Side-chain swaps in a minibinder for a phage tail assembly chaperone

The target is a phage tail assembly chaperone from Oxalobacter aliiformigenes, or possibly one domain of it. Its site is a largely helical surface that mixes hydrophobic and charged side chains.

Target sequence: MGVTLLGKEAILGAKDAHQEIVHVEEWGGSVCIRAMSGAERDDFRAAIEGTDTSLVGKFEAPLLALTLVDETGKRLFTIDDVEALRAKSARVLDRLTRIALRVNGMSDEAQEEATKN

Starting binder, 67 residues: LEEEVEKAIDKVVEALVKEKGTDVDGAVLYFQMYLHIMFPGLLSPEEFRKYVKEFKEKYLKKLKELQ

Folding the sequences together gives this model.
Amino acid sequence: MGVTLLGKEAILGAKDAHQEIVHVEEWGGSVCIRAMSGAERDDFRAAIEGTDTSLVGKFEAPLLALTLVDETGKRLFTIDDVEALRAKSARVLDRLTRIALRVNGMSDEAQEEATKN
Amino acid sequence: LEEEVEKAIDKVVEALVKEKGTDVDGAVLYFQMYLHIMFPGLLSPEEFRKYVKEFKEKYLKKLKELQ
């Protein structure tokens, strides 16, 4: 009742991706982790659904390549960079991955937040 | 739906024990991500927590069997 509905341009122009800035002491600075777009999530799902069983347990670098962005929200990496990311400290990759999953609503904490209503 | 999720739990446990071993937290995170990617919007929060708990229990059981 009395609700104003968004139009097409307002929806498409709205910045709706959650992001979080994370200090990475081991790298000497901070990075920004942003939630994936619908298209990026679809690409990630396709990679998981493929016949490449080697992705089981190896999703960390691909996820970070899809979620690490600069101050304007532009991705820092592409899929071609996954192997370079995989070469970084496993402990740092694991820590950032947990944050990326939370930012994308894919962890217990994010699930509980969605149900607090 | 429940039969499909139960089959997924068994398959993912088998695969992840090989890749994650004693990294139980890493395996659980993968499965949480897997549920969100593969069953989007299909699980209530209560169902999500139930299946994650079941996955963890089966993972730990499988890990002990391999000692």
């Amino acid at each position: 009742m009395g609700v104003t509905l968004l139009g097409k341009e307002a929806i498409l122009g709205a910045k709706d991706a959650h992001q979080e800035i994370v200090h990475v002491e081991e790298w000497g600075g901070s990075v920004c982790i942003r939630a994936m777009s619908g298209a990026e999530r679809d690409d990630f799902r396709a990679a998981i659904e493929g016949t490449d069983t080697s992705l089981v347990g190896k999703f960390e670098a691909p996820l970070l390549a899809l979620t690490l962005v600069d101050e304007t929200g532009k991705r820092l990496f592409t899929i071609d960079d996954v192997e370079a990311l995989r070469a970084k400290s496993a402990r740092v990759l694991d820590r950032l991955t947990r944050i990326a999953l939370r930012v994308n609503g894919m962890s217990d904490e994010a699930q509980e937040e969605a149900t607090k209503n | 739906l429940e039969e499909e999720v139960e089959k997924a739990i068994d398959k993912v446990v088998e695969a992840l024990v090989k890749e994650k071993g004693t990294d139980v937290d890493g395996a659980v995170l993968y499965f949480q991500m897997y549920l969100h990617i593969m069953f989007p919007g299909l699980l209530s929060p209560e169902e999500f927590r139930k299946y994650v708990k079941e996955f963890k229990e089966k993972y730990l059981k499988k890990l002990k069997e391999l000692q």

The site includes the target's hydrophobic Phe44, Ile48, Val56, Phe59, Leu101 and Met106, along with charged residues such as Arg45, Glu60, Arg98 and Asp108. All structures and binding outcomes here come from computation, and none is measured. Each mutant carries swaps in the binder and is compared with the parent, the best design so far.

Problem: What does Ala27Val, in the binder's second helix, do?

Solution: It is predicted to be neutral, and the parent stays. Neither side chain keeps in touch with the target. Elsewhere, binder Gln32 loses its hydrogen bond to target Asp108, at no evident cost.

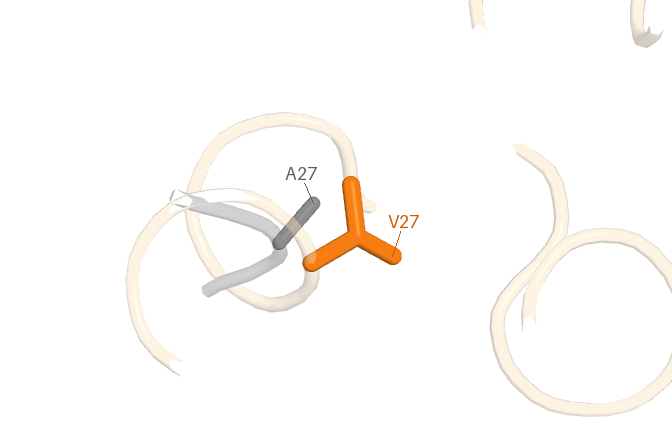
Ala27Val, with the old side chain gray and the new one orange; target residues, blue in close-ups, are too distant to be drawn here. Each close-up shows one of several predicted models, with close polar atoms joined by dashes; the discussion ignores those that don't recur across predictions.

Problem: Does removing a charge with Glu19Gln, in the first helix, matter?

Solution: Predicted binding is about the same, so Glu19 remains. Glutamate only grazes target Val56, Gly57 and Lys58, and glutamine is similarly peripheral. A new hydrogen bond from the backbone of binder His36 to target Arg41 brings no clear gain.

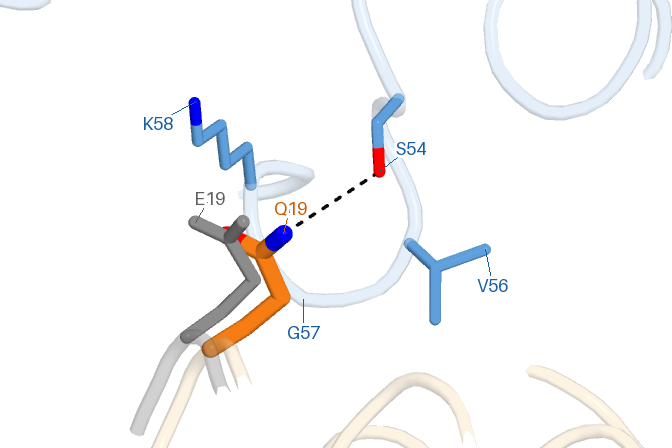
Glu19Gln beside target Ser54, Val56, Gly57 and Lys58.

Problem: How does Tyr34Gln, in the second helix, fare?

Solution: The mutant is a poorer predicted binder and is dropped. Tyrosine rests against target Ile48, which a smaller polar side chain would probably cover less well. The mutant cannot be placed reliably on the target, so its contacts are unknown.

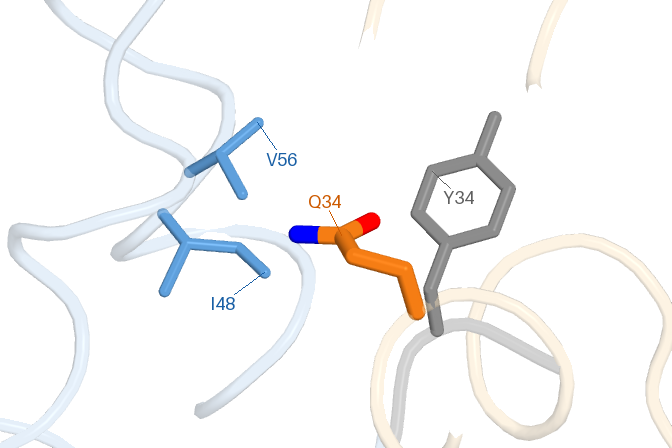
Tyr34Gln with target Ile48 and Val56.

Problem: What follows from Gly26Lys, also in the second helix?

Solution: Predicted binding is stronger, and this mutant becomes the parent. Glycine makes no lasting contact, whereas lysine forms salt bridges with target Glu60 and Asp94. Its long, positively charged side chain appears to suit this acidic patch.

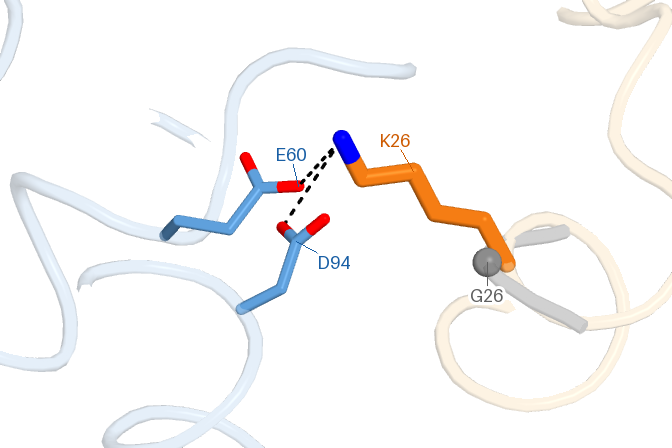
Gly26Lys with target Glu60 and Asp94.

Problem: What about Leu16Arg, His36Tyr and Arg49Met, in the first, second and third helices respectively?

Solution: Together they are predicted to impair binding, and none is kept. In the parent, Leu16 lies against target Val56, His36 lies against target Met106, and Arg49 just brushes target Glu112. Charge beside Val56 or a larger ring beside Met106 could be unfavorable, but the mutant's placement is too uncertain to tell.

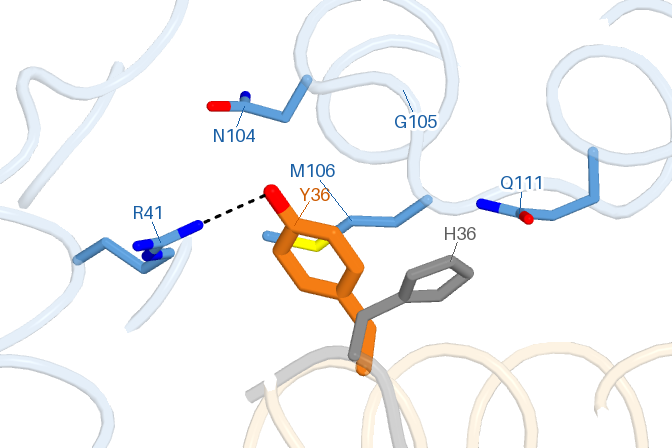
His36Tyr among target Arg41, Asn104, Gly105, Met106 and Gln111.

Problem: What is the effect of Thr22Val, in the loop after the first helix?

Solution: Predicted binding hardly changes, and the parent stands. Threonine has no consistent contact, while valine, with a methyl in place of the hydroxyl, settles against target Val56. An added hydrophobic contact does not always bring a gain.

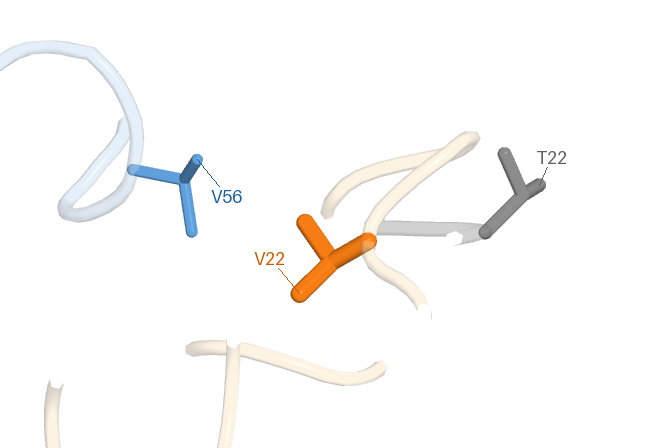
Thr22Val next to target Val56.

Problem: How do Tyr30Phe and Gln32Arg in the second helix combine with Phe48Ile in the third?

Solution: The mutant is a better predicted binder, and all three swaps pass into the new parent. Phe30 keeps tyrosine's contacts with target Leu55, Val56 and Phe59, so the hydroxyl seems dispensable. Arg32 replaces a hydrogen bond to target Asp108 with a salt bridge and lies along target Met106, Ser107 and Asp108. Binder position 48 is marginal before and after. Arginine makes the most visible difference, but no swap is tested alone.

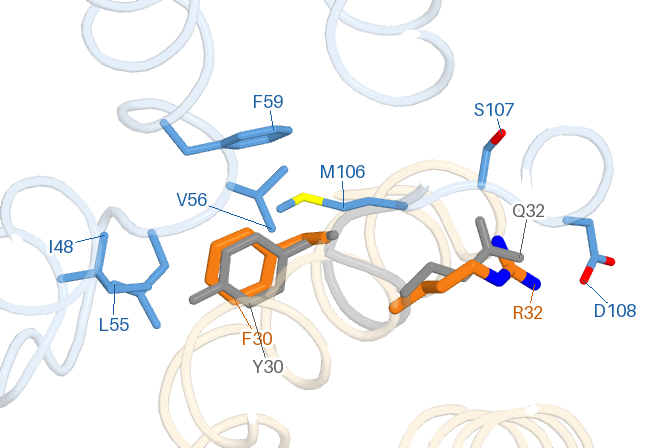
Tyr30Phe and Gln32Arg with target Leu55, Val56, Phe59, Met106, Ser107 and Asp108.

Problem: What happens with Pro40Ala, in the loop after the second helix?

Solution: The swap is predicted to be neutral and is not adopted. Proline skims target Arg41 and Arg45, and alanine skims only Arg41, so there seems to be little to lose.

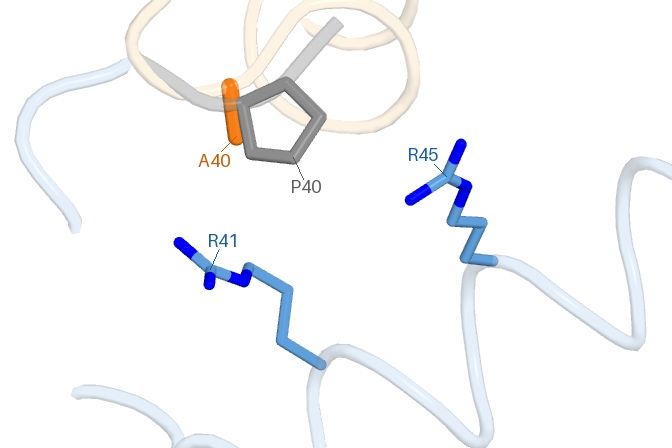
Pro40Ala near target Arg41 and Arg45.

Problem: How does the interface respond to Ile37Thr, in the second helix?

Solution: Predicted binding is weaker, so Ile37 stays. Isoleucine meets target Phe44, Arg45, Ile48 and Met106. Threonine keeps the others but loses Met106. Its shorter reach, and a hydroxyl in mostly nonpolar surroundings, probably explain the decline.

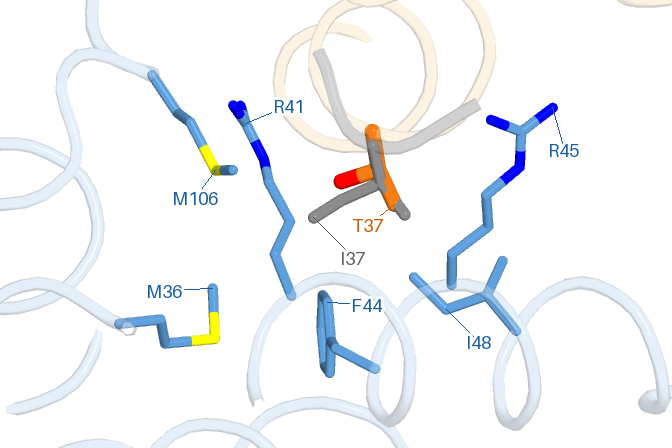
Ile37Thr among target Met36, Arg41, Phe44, Arg45, Ile48 and Met106.

Problem: What comes of Lys26Asn and Met33Phe in the second helix, with Pro40Phe in the following loop?

Solution: The mutant is far less likely to bind, by the model, and is discarded. Asn26 gives up the salt bridges to target Glu60 and Asp94. Met33 nestles against target Phe44, Phe59 and Leu101, and phenylalanine also reaches Leu63 and Met106, while binder Phe40 leans on target Arg41. The binder shifts: its Lys20 pairs with target Glu60, but its Phe30 and Ile37 leave target Leu55 and Ile48, respectively. Both lost charge and added bulk could be responsible.

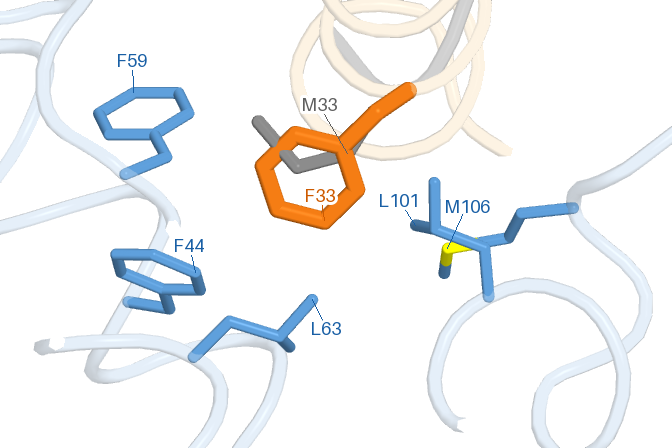
Met33Phe with target Phe44, Phe59, Leu63, Leu101 and Met106.

Problem: What if Met33Phe comes with Ile37Val and Met38Tyr, all in the second helix?

Solution: Predicted binding is much weaker, and the parent is unchanged. Phe33 again adds target Leu63 and Met106. Val37 loses target Ile48 and Met106, though its backbone hydrogen-bonds to Arg45. Tyr38 keeps methionine's contacts with target Arg45, Ile48 and Glu49. Shortening residue 37 may hurt, as it seems to with threonine, but either new ring could contribute.

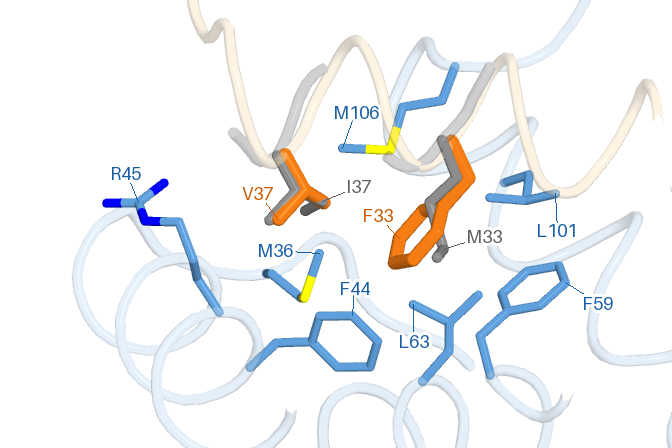
Met33Phe and Ile37Val with target Phe44, Arg45, Phe59, Leu63, Leu101 and Met106.

Problem: How do the loop swap Thr22Ile, the charge reversal Lys26Asp and Met33Phe act together?

Solution: They are predicted to be strongly deleterious and are left behind. Thr22 touches target Val56 in this parent, whereas isoleucine finds no regular partner. Asp26 pairs with target Arg98 in place of Glu60 and Asp94, which would be expected to repel it. The binder moves, and Phe33 loses target Phe59 while gaining Met36, Leu63, Asn104 and Met106. These new contacts may reflect displacement more than a good fit.

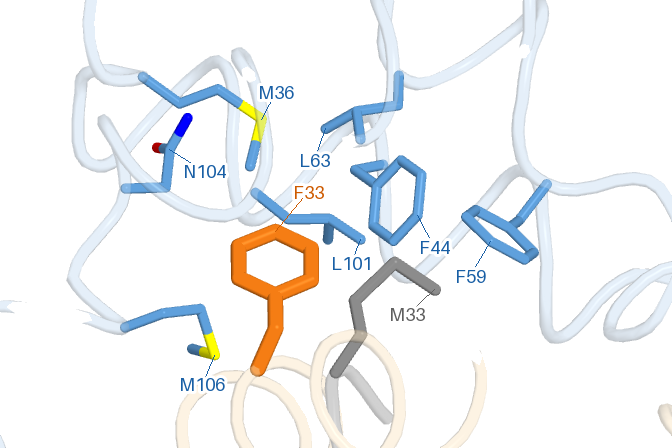
Met33Phe among target Met36, Phe44, Phe59, Leu63, Leu101, Asn104 and Met106.

Problem: What do Met33Phe and Met38Tyr do alongside Pro45Lys, in the third helix?

Solution: They yield a much poorer predicted binder, which is set aside. Phe33 adds target Met106, Tyr38 keeps methionine's partners, and Lys45 rests on target Gln111, which proline only grazes. Meanwhile, binder Arg32 loses its salt bridge to target Asp108, and binder Phe30 and Ile37 part from target Leu55 and Ile48. Rigid rings in place of flexible methionines may unsettle their neighbors.

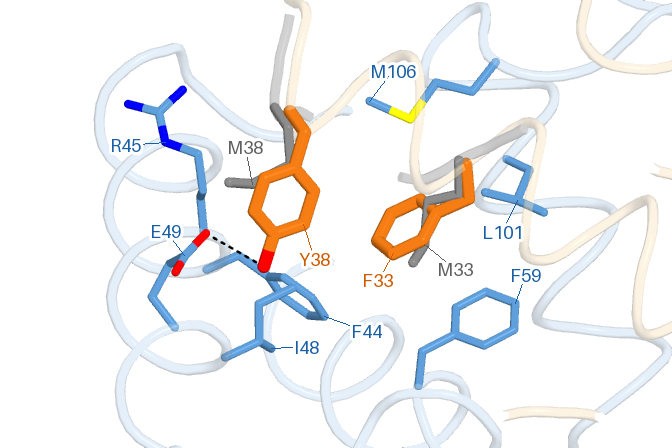
Met33Phe and Met38Tyr with target Phe44, Arg45, Ile48, Glu49, Phe59, Leu101 and Met106.

Problem: What results from Glu19Leu in the first helix, with Leu29Trp and Arg32Lys in the second?

Solution: The set is predicted to impair binding severely, so the parent holds. Glu19 now lies against target Thr53 and Ser54 and hydrogen-bonds to the latter's backbone, which leucine's side chain cannot do; it meets target Gly57 instead. Trp29 keeps target Leu101 but trades Arg98 for Phe59 and Thr97. Lys32 retains the salt bridge to target Asp108 but loses Met106 and Ser107. The binder shifts and its Met33 leaves target Phe44, possibly because of tryptophan's bulk.

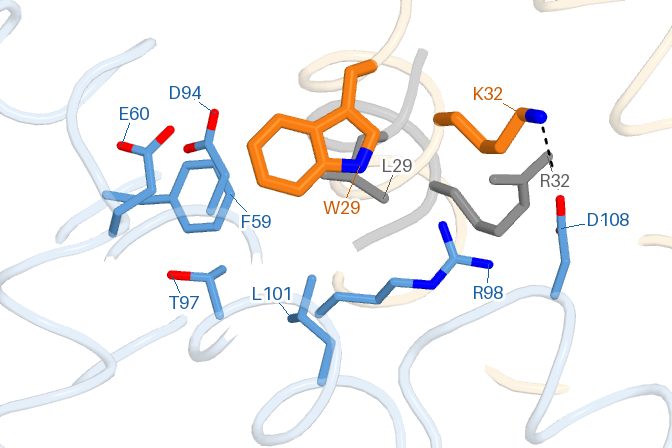
Leu29Trp and Arg32Lys with target Phe59, Thr97, Arg98, Leu101 and Asp108.

Problem: What about Glu14Asp and Leu16Ala in the first helix, with Thr22Val in the loop?

Solution: Predicted binding is much stronger, and the mutant becomes the parent. Residue 14 has no stable contact in either form. Ala16 still touches target Val56, and Val22 adds target Gly57 to threonine's contact with Val56. Binder Phe30 gains target Ile48 and Thr53, and binder Lys26 gains target Phe59 while losing its bridge to Asp94. Binder Ile37 loses target Met106. A smaller residue 16 may let the surfaces settle together, but the credit is unresolved: Thr22Val, neutral in an earlier parent, could act differently here.

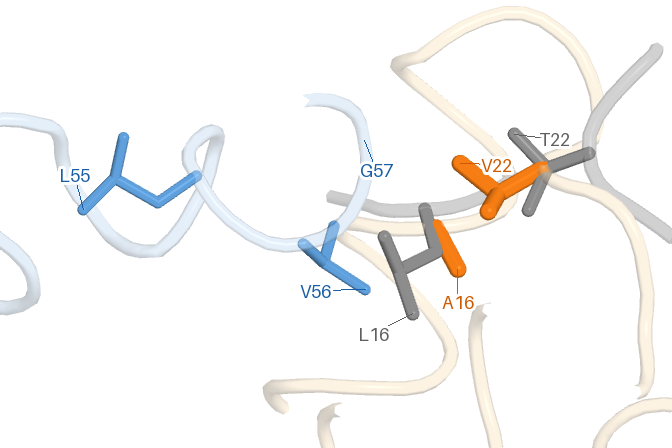
Leu16Ala and Thr22Val beside target Leu55, Val56 and Gly57.

Problem: How do the reversions Lys26Gly and Arg32Gln fare with Met33Phe?

Solution: By the model, this mutant is far less likely to bind, and it is not kept. Glycine loses lysine's salt bridge to target Glu60 and its hydrogen bond to the backbone of target Gly57. Gln32 hydrogen-bonds to the backbone of target Met106 but no longer touches Asp108. Phe33 again adds target Leu63 and Met106, while binder Phe30 loses target Ile48 and Thr53. Removing lysine probably contributes, given its earlier predicted benefit alone.

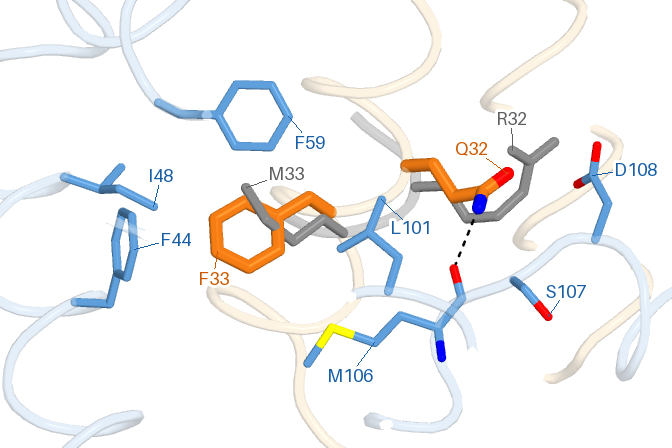
Met33Phe and Arg32Gln with target Phe44, Phe59, Leu101, Met106, Ser107 and Asp108.

The best design overall carries Glu14Asp, Leu16Ala, Thr22Val, Gly26Lys, Tyr30Phe, Gln32Arg and Phe48Ile, and is a far better predicted binder than the start, with a confidently modelled interface.

Final sequence: LEEEVEKAIDKVVDAAVKEKGVDVDKAVLFFRMYLHIMFPGLLSPEEIRKYVKEFKEKYLKKLKELQ

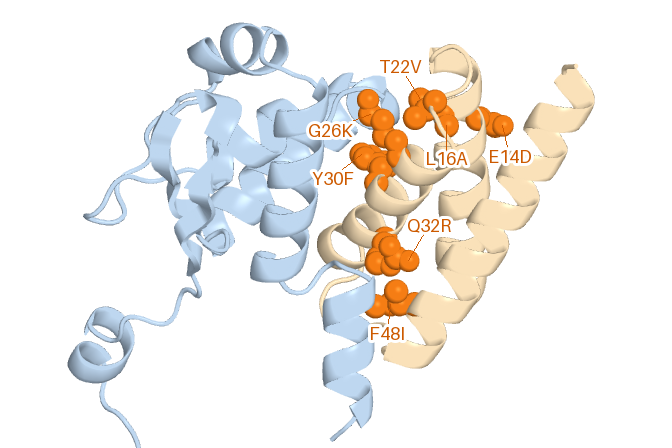
The final complex, with the target pale blue, the binder pale orange and side chains that differ from the start as orange spheres.

The predictions favor a binder whose second helix carries the interface, with Leu29, Phe30, Met33, Tyr34, Ile37 and Met38 covering the surface around target Phe44, Ile48, Phe59 and Leu101. Single swaps give the clearest preferences: lysine at 26 near target Glu60, tyrosine over glutamine at 34, and isoleucine over threonine at 37. Combined swaps suggest arginine at 32 along target Met106 to Asp108, and small nonpolar residues at 16 and 22 around target Val56. Binder His36 supplies a hydrogen bond to target Gln111.

The predictions disfavor smaller polar side chains at 34 and 37, and combinations that remove the positive charge at 26, put arginine at 16, or bring larger rings to 29, 33, 36 or 38. Every mutant with phenylalanine at 33 is a far poorer predicted binder, although that swap never appears alone. Flexible methionine is the safer choice there, even though the ring touches more of the target.